Minibinder variants against a Bacteroidota peptidyl-prolyl cis-trans isomerase

A helical tyrosine, with threonines, leucines and lysines around it, marks the binding site on this Bacteroidota peptidyl-prolyl cis-trans isomerase. The binder is a 74-residue miniprotein that meets the site with two helices. Every structure and binding outcome here is a computational prediction, not an assay result.

Target: MIFPMKYKTLFLEAGVFALFFFISCSSGGKKYATRPHRQVSEETLIKTNQYLVEKDEERIRKYIKRHGWHMQKTGTGLWYEIYHQGTGPGVLSGKKVTILYTVRLLDGTLVYSSEESGPKVFTVGHGGVESGLEQGILLLRGGDKARFILPPLLAYGVPGDHNKIPPRSVIIYDLEVISVK

Starting binder, the first baseline: QRFADDDDDIEDLMRYVIRIEIQELEEELENAPSDEEKEILRELIRELRNEVGSKPKYYGQEVVPAFFEFAPRR

Folding the sequences together gives this model.
């Protein structure tokens, strides 16, 4: 079972190599050997990822246009729109946030909802939720209603969540911030 | 310390990821709008298949099929 928090930082720009770890121990030497066969496939994996990411973005832009939404994209690739402004406190790192939400796939399939599973409660910056949600919630305040579209890198990546979110899924949050403490 | 088992587990997971990416590229190839884009996709697919082989090649083991059946794509 390997899902160490440390590796998220190493995988930001080259998600294709997220599964291929070259760990050097300082002053110690290496605990394992890698097979050299991967150098040629590294370039191909990068090109493949670039192509697929571009196709995901094309699909996201079509989805936004079809729904008549007015979303902005951050530098990390998160799409967001605050479509109803609340009057509560701004969300900051370290705050405990409670949201009502739905999560859909790009084909419209509802995969998770707070109506079924109850509200989502998390402390901002402490992990335990998708990295795109961690980023997006900082844009909000109590009482806001917002939409996020998370490309796979900001969601559950190539593997998916091994439940209702398939491999390489874009997911769409629709959410309301009901509490910020 | 364990040496071979950890490397084999990483290798197996990487092959699984590559097979997912091949499947994604094959879907894109089916919908590609131009001959130029089709050629790019064919080359990527060929190179990735050479890396993992055209068919599963585990030593009597298979990639877990449930990963391919968790949720259908549209």
């Amino acid at each position: 079972m390997i899902f160490p928090m440390k590796y998220k930082t190493l995988f930001l720009e080259a998600g294709v190599f997220a599964l291929f770890f070259f760990i050097s121990c300082s002053s110690g030497g290496k605990k394992y050997a890698t097979r050299p066969h991967r150098q040629v496939s590294e370039e191909t994996l990068i090109k493949t990822n670039q192509y697929l990411v571009e196709k995901d973005e094309e699909r996201i832009r079509k989805y936004i246009k079809r729904h008549g939404w007015h979303m902005q994209k951050t530098g990390t690739g998160l799409w967001y729109e605050i479509y109803h402004q609340g009057t509560g406190p701004g969300v900051l790192s370290g705050k405990k946030v409670t949201i009502l939400y739905t999560v859909r796939l790009l084909d419209g399939t509802l995969v998770y909802s707070s109506e079924e599973s109850g509200p989502k409660v998390f402390t901002v910056g402490h992990g335990g939720v998708e990295s795109g949600l961690e980023q997006g919630i900082l844009l909000l305040r109590g009482g806001d209603k917002a939409r996020f579209i998370l490309p796979p890198l900001l969601a559950y990546g190539v593997p998916g969540d091994h439940n209702k979110i398939p491999p390489r899924s874009v997911i769409i949050y629709d959410l309301e911030v009901i509490s910020v403490k | 310390q364990r040496f071979a088992d950890d490397d084999d587990d990483i290798e197996d997971l990487m092959r699984y990821v590559i097979r997912i990416e091949i499947q994604e590229l094959e879907e894109e190839l089916e919908n590609a709008p131009s001959d130029e884009e089709k050629e790019i996709l064919r080359e990527l697919i060929r190179e990735l298949r050479n890396e993992v082989g055209s068919k599963p090649k585990y030593y009597g083991q298979e990639v877990v099929p449930a990963f391919f059946e968790f949720a259908p794509r549209r």

1. With Q23R/V63E/F70T, predicted binding comes out stronger than for the baseline. None of these binder positions holds a steady target contact before or after. The pose shifts and binder Tyr16 reaches target Pro159, so any benefit seems indirect. All three mutations carry forward.

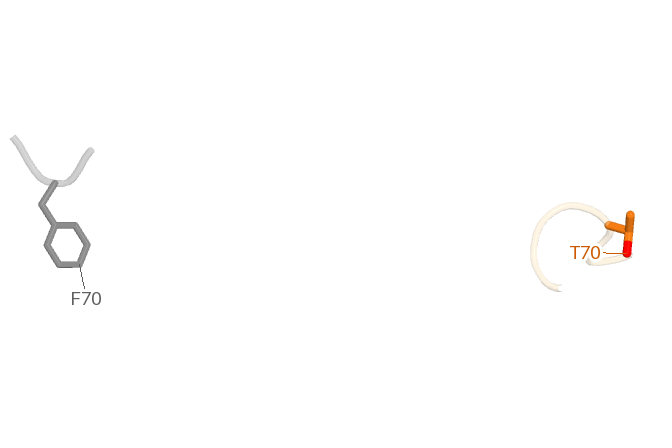
F70T, with the old binder laid onto the new pose, shows the old side chain in gray and the new in orange; target residues, blue in the close-ups, are too distant to appear. Each close-up shows one of several predicted models, with close polar atoms joined by dashes; the text goes by what most predictions agree on, which may be fewer bonds.

2. The E24D/N31K variant is modelled as a stronger binder than the baseline. Binder Asp24, shorter than glutamate, keeps the salt bridge to target Arg168 and the contact with Leu52, while binder Ile20 now lies against that arginine. Lys31 puts a like charge near target Arg59, making the aspartate the likelier contributor, though neither is tested alone. Both are kept.

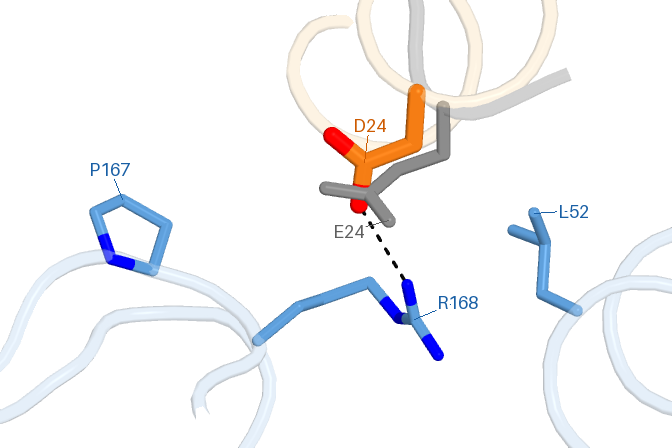
E24D with target Leu52, Pro167 and Arg168.

3. If E21L goes ahead, the baseline is expected to be outperformed. Binder Leu21 retains target Thr48 but leaves Leu52. Binder Ile18 loses target Leu45, and binder Phe68 gains target His162. Leucine probably suits this largely nonpolar patch because it spares the cost of shielding a carboxylate from water. It joins the baseline.

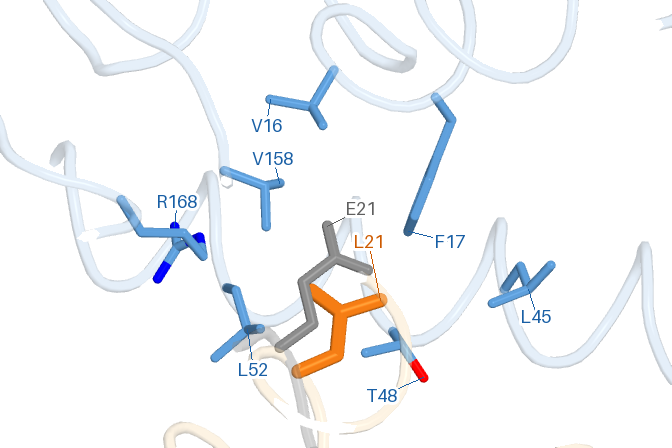
E21L among target Leu45, Thr48, Leu52 and Val158.

4. Introduced into this binder, Y16I/E47Q/E51Y is a predicted setback. Binder Ile16 loses the tyrosine's contact with target Pro159, a plausible cost since aromatic rings stack well on proline. Gln47 preserves the hydrogen bond to target Thr44. Binder Tyr51 spreads over target Arg38, Gln39 and Val40, where glutamate only grazed Ser41, yet the set is dropped.

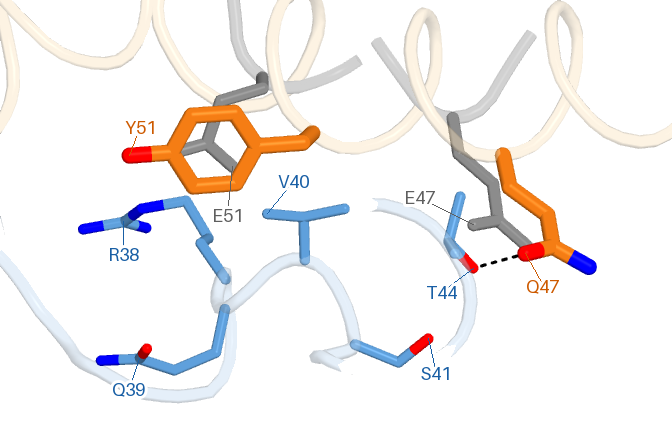
E51Y and E47Q with target Arg38, Gln39, Val40, Ser41 and Thr44.

5. Should Q1E/V17Y/L25V be made, computed recognition of the target deteriorates. Binder Tyr17 adds target Pro159 to its Val158 contact, and residue 1 stays uninvolved. Binder Val25 keeps target Leu52 but no longer reaches Thr48. Valine is shorter than leucine and less at home in a helix, which may explain the loss. The baseline stands.

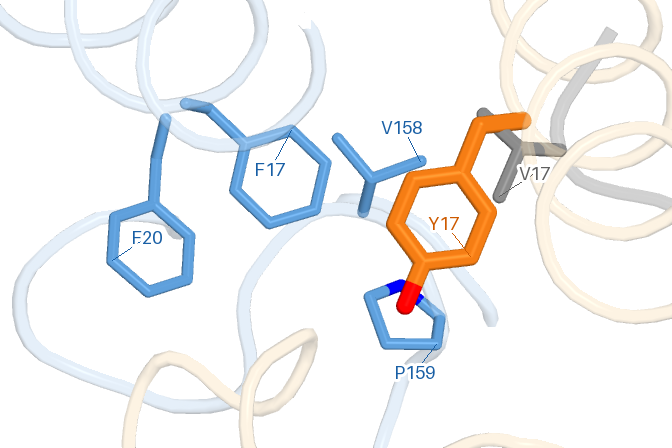
V17Y with target Phe17, Phe20, Val158 and Pro159.

6. With M14V/E28D/F68Y, modelled binding comes out far weaker. Binder Met14 rests against target Phe20 and Phe21, whereas valine merely brushes Arg38. Binder Asp28 keeps target Tyr51 and trades Lys55 for a salt bridge to Arg59. Binder Tyr68 lets go of target Pro159 and His162. Packing is lost at each position, so blame cannot be assigned, and none is kept.

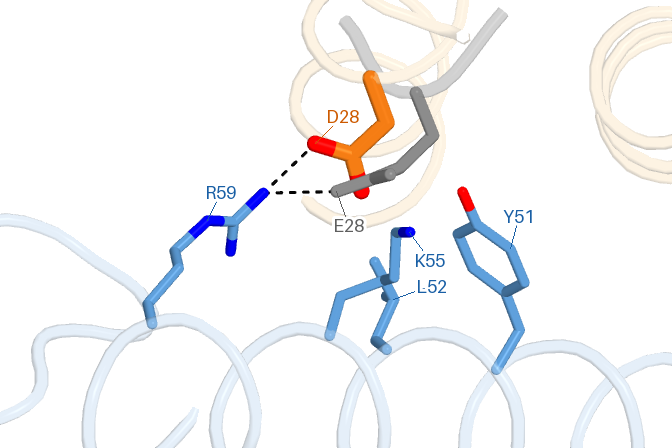
E28D with target Tyr51, Leu52, Lys55 and Arg59.

7. The R2K/D24Y/E28K variant is predicted to be much the weaker binder. Binder Tyr24 touches target Leu52 and Arg168 but cannot form the salt bridge. Lys28 leaves target Tyr51 and Lys55 and sits near Arg59, while Lys2 contacts nothing steadily. Binder Glu47 also loses its hydrogen bond to target Thr44. Removing two acids from opposite a basic surface is the likely problem, and the variant is discarded.

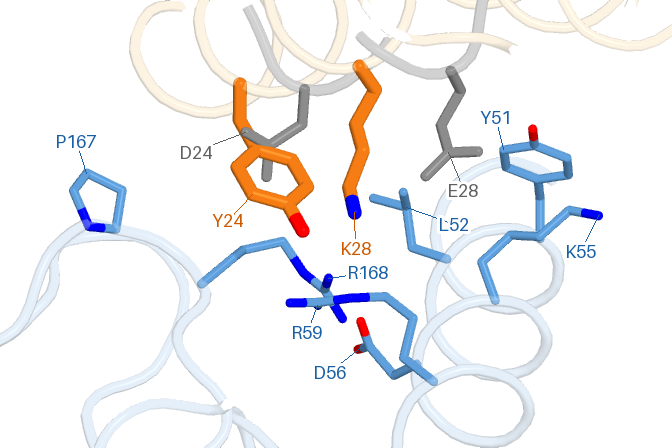
D24Y and E28K with target Tyr51, Leu52, Lys55, Arg59 and Arg168.

8. If D7N/D24N/L48F goes ahead, the baseline is expected to remain the better binder by far. Binder Asn24 resembles aspartate in shape but lacks the charge, so the bridge to target Arg168 again disappears. Asn7 gives up only a faint touch on target Met1. Binder Phe48 extends from target Thr44 to Val40, Leu45 and Thr48, while binder Leu21 loses Thr48, perhaps through crowding. Nothing carries forward.

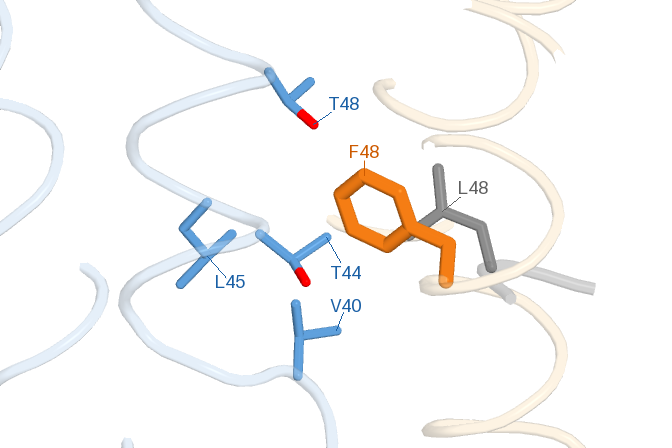
L48F with target Val40, Thr44, Leu45 and Thr48.

9. Introduced into this binder, F67W is a neutral change for predicted binding. Binder Trp67 reaches target His162 and Pro167, where phenylalanine had no steady partner, but neighbouring Phe68 loses His162. The loop seems to swap one contact for another, and Phe67 stays.

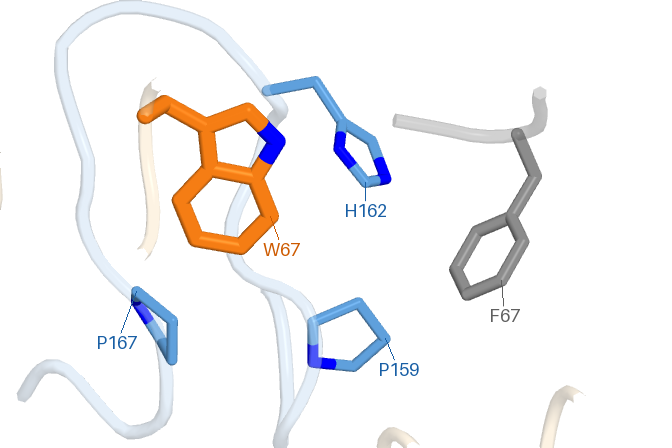
F67W with target Pro159, His162 and Pro167, the old binder laid onto the new pose.

10. Should M14Q/L21I/R23K be made, modelled recognition deteriorates sharply. Polar Gln14 loses the binder's hold on target Phe20 and Phe21. Ile21, branched nearer the backbone than leucine, only skims target Thr48 and Leu52, and Lys23 loses a marginal contact with target Pro167. Binder Asp24 also slips off Leu52. The first helix appears less well seated, and the baseline is retained.

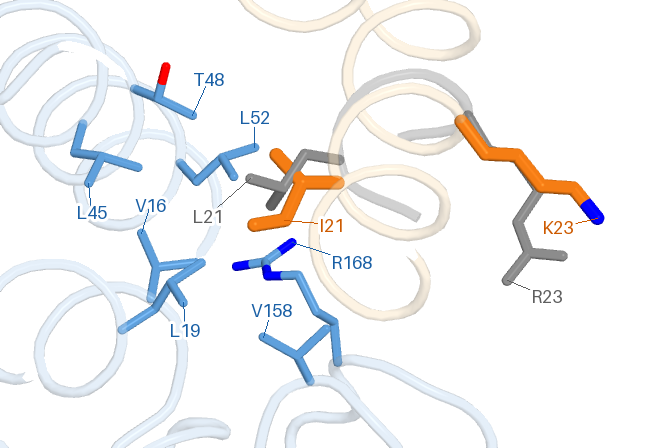
L21I and R23K with target Leu45, Thr48, Leu52, Val158 and Arg168.

11. With F67Y, computed binding comes out about equal to the baseline. Binder Tyr67 lies against target Lys8 and hydrogen-bonds to its backbone, a different location from the one tryptophan finds. Neither helps, suggesting that this loop position has no firm docking site. The mutation is not adopted.

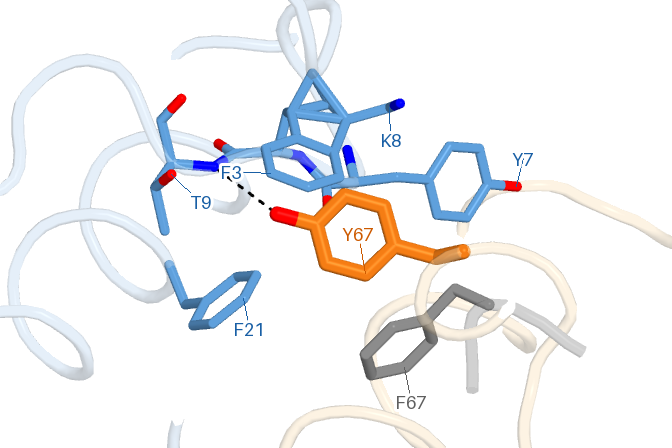
F67Y with target Tyr7, Lys8 and Thr9, the old binder laid onto the new pose.

12. The L13V/E28K variant is predicted to be the weaker binder. Binder residue 13 has no steady contact in either form. Lys28 touches target Leu52 and Lys55 but loses Tyr51 and brings positive charge near Arg168. As in variant 7, repulsion is a reasonable inference, although valine could also unsettle the helix. Both are dropped.

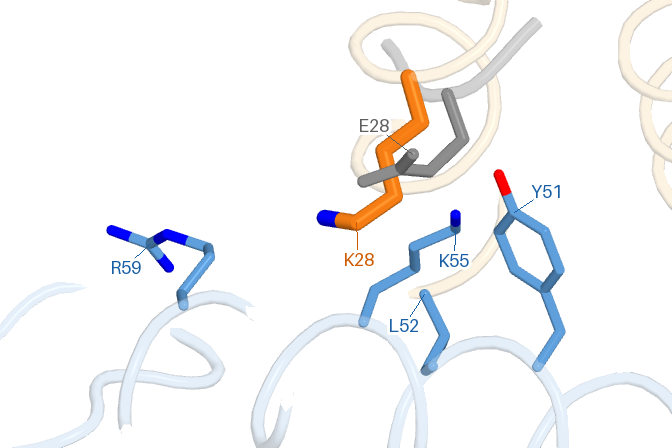
E28K with target Tyr51, Leu52, Lys55 and Arg59.

13. If R23L/L25N/E37V goes ahead, the baseline is expected to be far the better binder. No reliable pose emerges, so only the old contacts can be read. Binder Leu25 covers target Thr48 and Leu52, Glu37 hydrogen-bonds to target Tyr51 and pairs with Lys55, and Arg23 just grazes target Pro167. Asparagine at 25 and valine at 37 plausibly remove nonpolar and polar anchors together. The set is rejected.

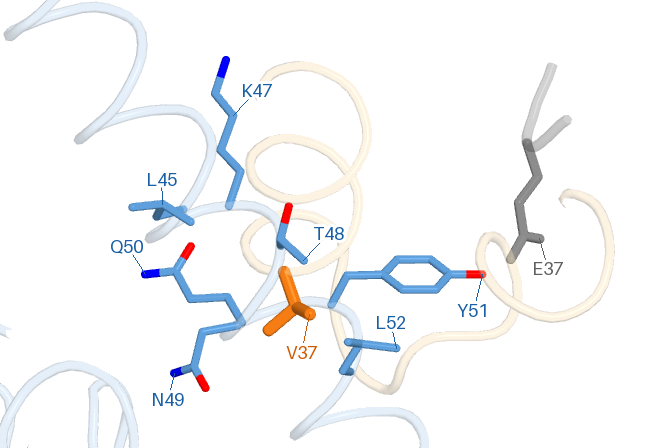
E37V with target Lys47, Thr48, Tyr51 and Leu52, the variant laid onto the earlier design's pose.

14. Introduced into this binder, M14Y/E30K/I40Y is a predicted improvement, and the pose is different. Binder Tyr14 exchanges methionine's contacts with target Phe20 and Phe21 for packing and a hydrogen bond with Arg38. Binder Tyr40 meets target Tyr51, which isoleucine did not steadily reach, and Lys30 stays clear of the target. Either new ring could account for the gain. All three enter the baseline.

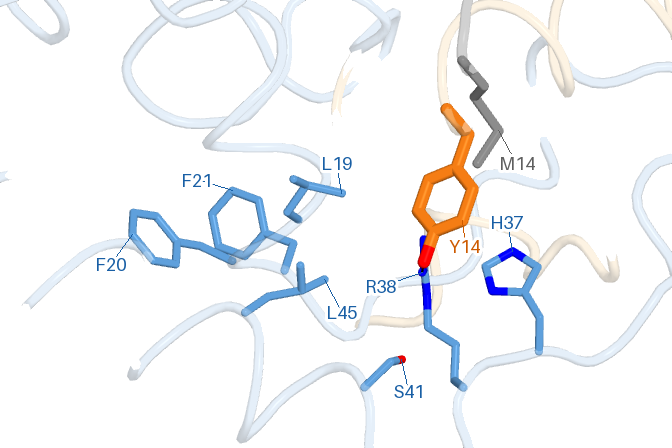
M14Y with target Phe20, Phe21, His37, Arg38, Ser41 and Leu45.

15. Should E51Y/E69T/A71L be made, recognition is expected to continue essentially unaltered. Binder Tyr51 gives up glutamate's salt bridge to target Arg38 and contact with Ser41, settling on Gln39 and Val40. Binder Leu48 also reaches Val40, while residues 69 and 71 remain unengaged. New packing may offset the lost ion pair. The baseline is unchanged.

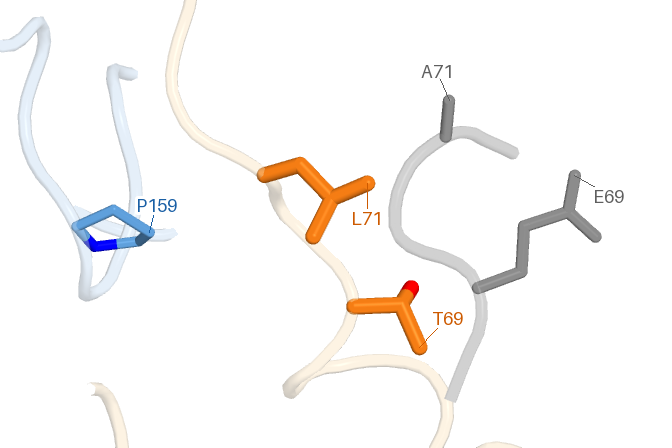
E69T and A71L with target Pro159, the old binder laid onto the new pose.

16. With V17L/E69Y, predicted binding comes out level with the baseline. Binder Leu17 keeps target Val158, and both it and Tyr69 gain Pro159. Binder Tyr14 and Ile18 reach target Leu45, but binder Ile20 leaves target Arg168 and the bridge from binder Glu51 to target Arg38 breaks. Gains and losses appear to cancel, and neither mutation is kept.

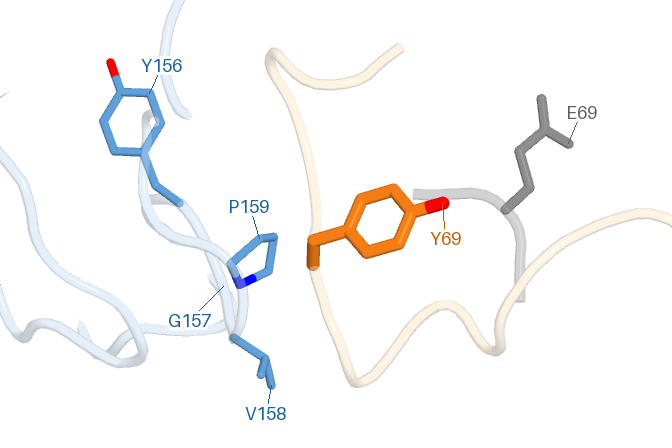
E69Y with target Tyr156, Gly157, Val158 and Pro159, the old binder laid onto the new pose.

The best design is variant 14, which carries M14Y/E21L/Q23R/E24D/E30K/N31K/I40Y/V63E/F70T. It is predicted to bind far better than the starting binder, with a confidently modelled interface.

Final binder: QRFADDDDDIEDLYRYVIRILIRDLEEELKKAPSDEEKEYLRELIRELRNEVGSKPKYYGQEEVPAFFETAPRR

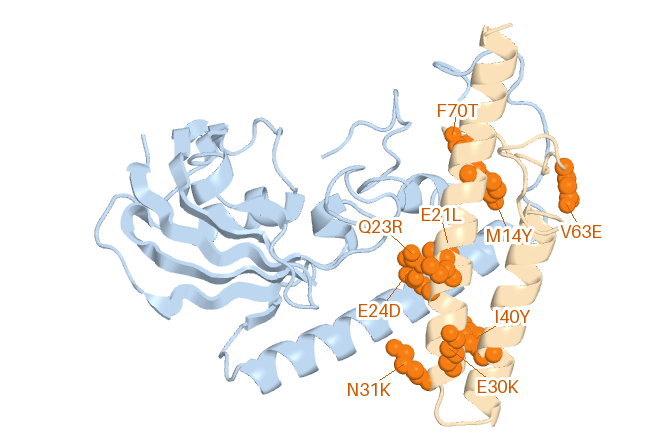
The final complex, with the target pale blue, the binder pale orange and side chains that differ from the start as orange spheres.

The predictions favor a nonpolar core bordered by acids. On the binder's first helix, that means leucines at 21 and 25 against the target surface of Thr48, Tyr51 and Leu52. Tyr16, valine or leucine at 17, and Ile20 cover the target loops around Val158, Pro159 and Pro167. Binder Asp24 pairs with target Arg168, Glu28 lies against target Tyr51 and Lys55, and Tyr14 engages target Arg38.

On the second helix, the favored design surrounds target Tyr51 with Glu37, Tyr40 and Leu41, with Glu37 also bridging to target Lys55. Binder Leu44 meets target Lys47, Glu47 hydrogen-bonds to target Thr44, and Leu48 covers Thr44 and Thr48. Binder Glu51 pairs with target Arg38, though that bridge appears replaceable.

The predictions argue against removing the charge at binder position 24, placing lysine at 28, using valine or glutamine at 14, and replacing leucine at 21 or 25 with a beta-branched or polar residue. Added contacts from the binder's C-terminal loop bring no modelled gain. Apart from E21L and the mutations at 67, these preferences are inferred from mutations made in groups.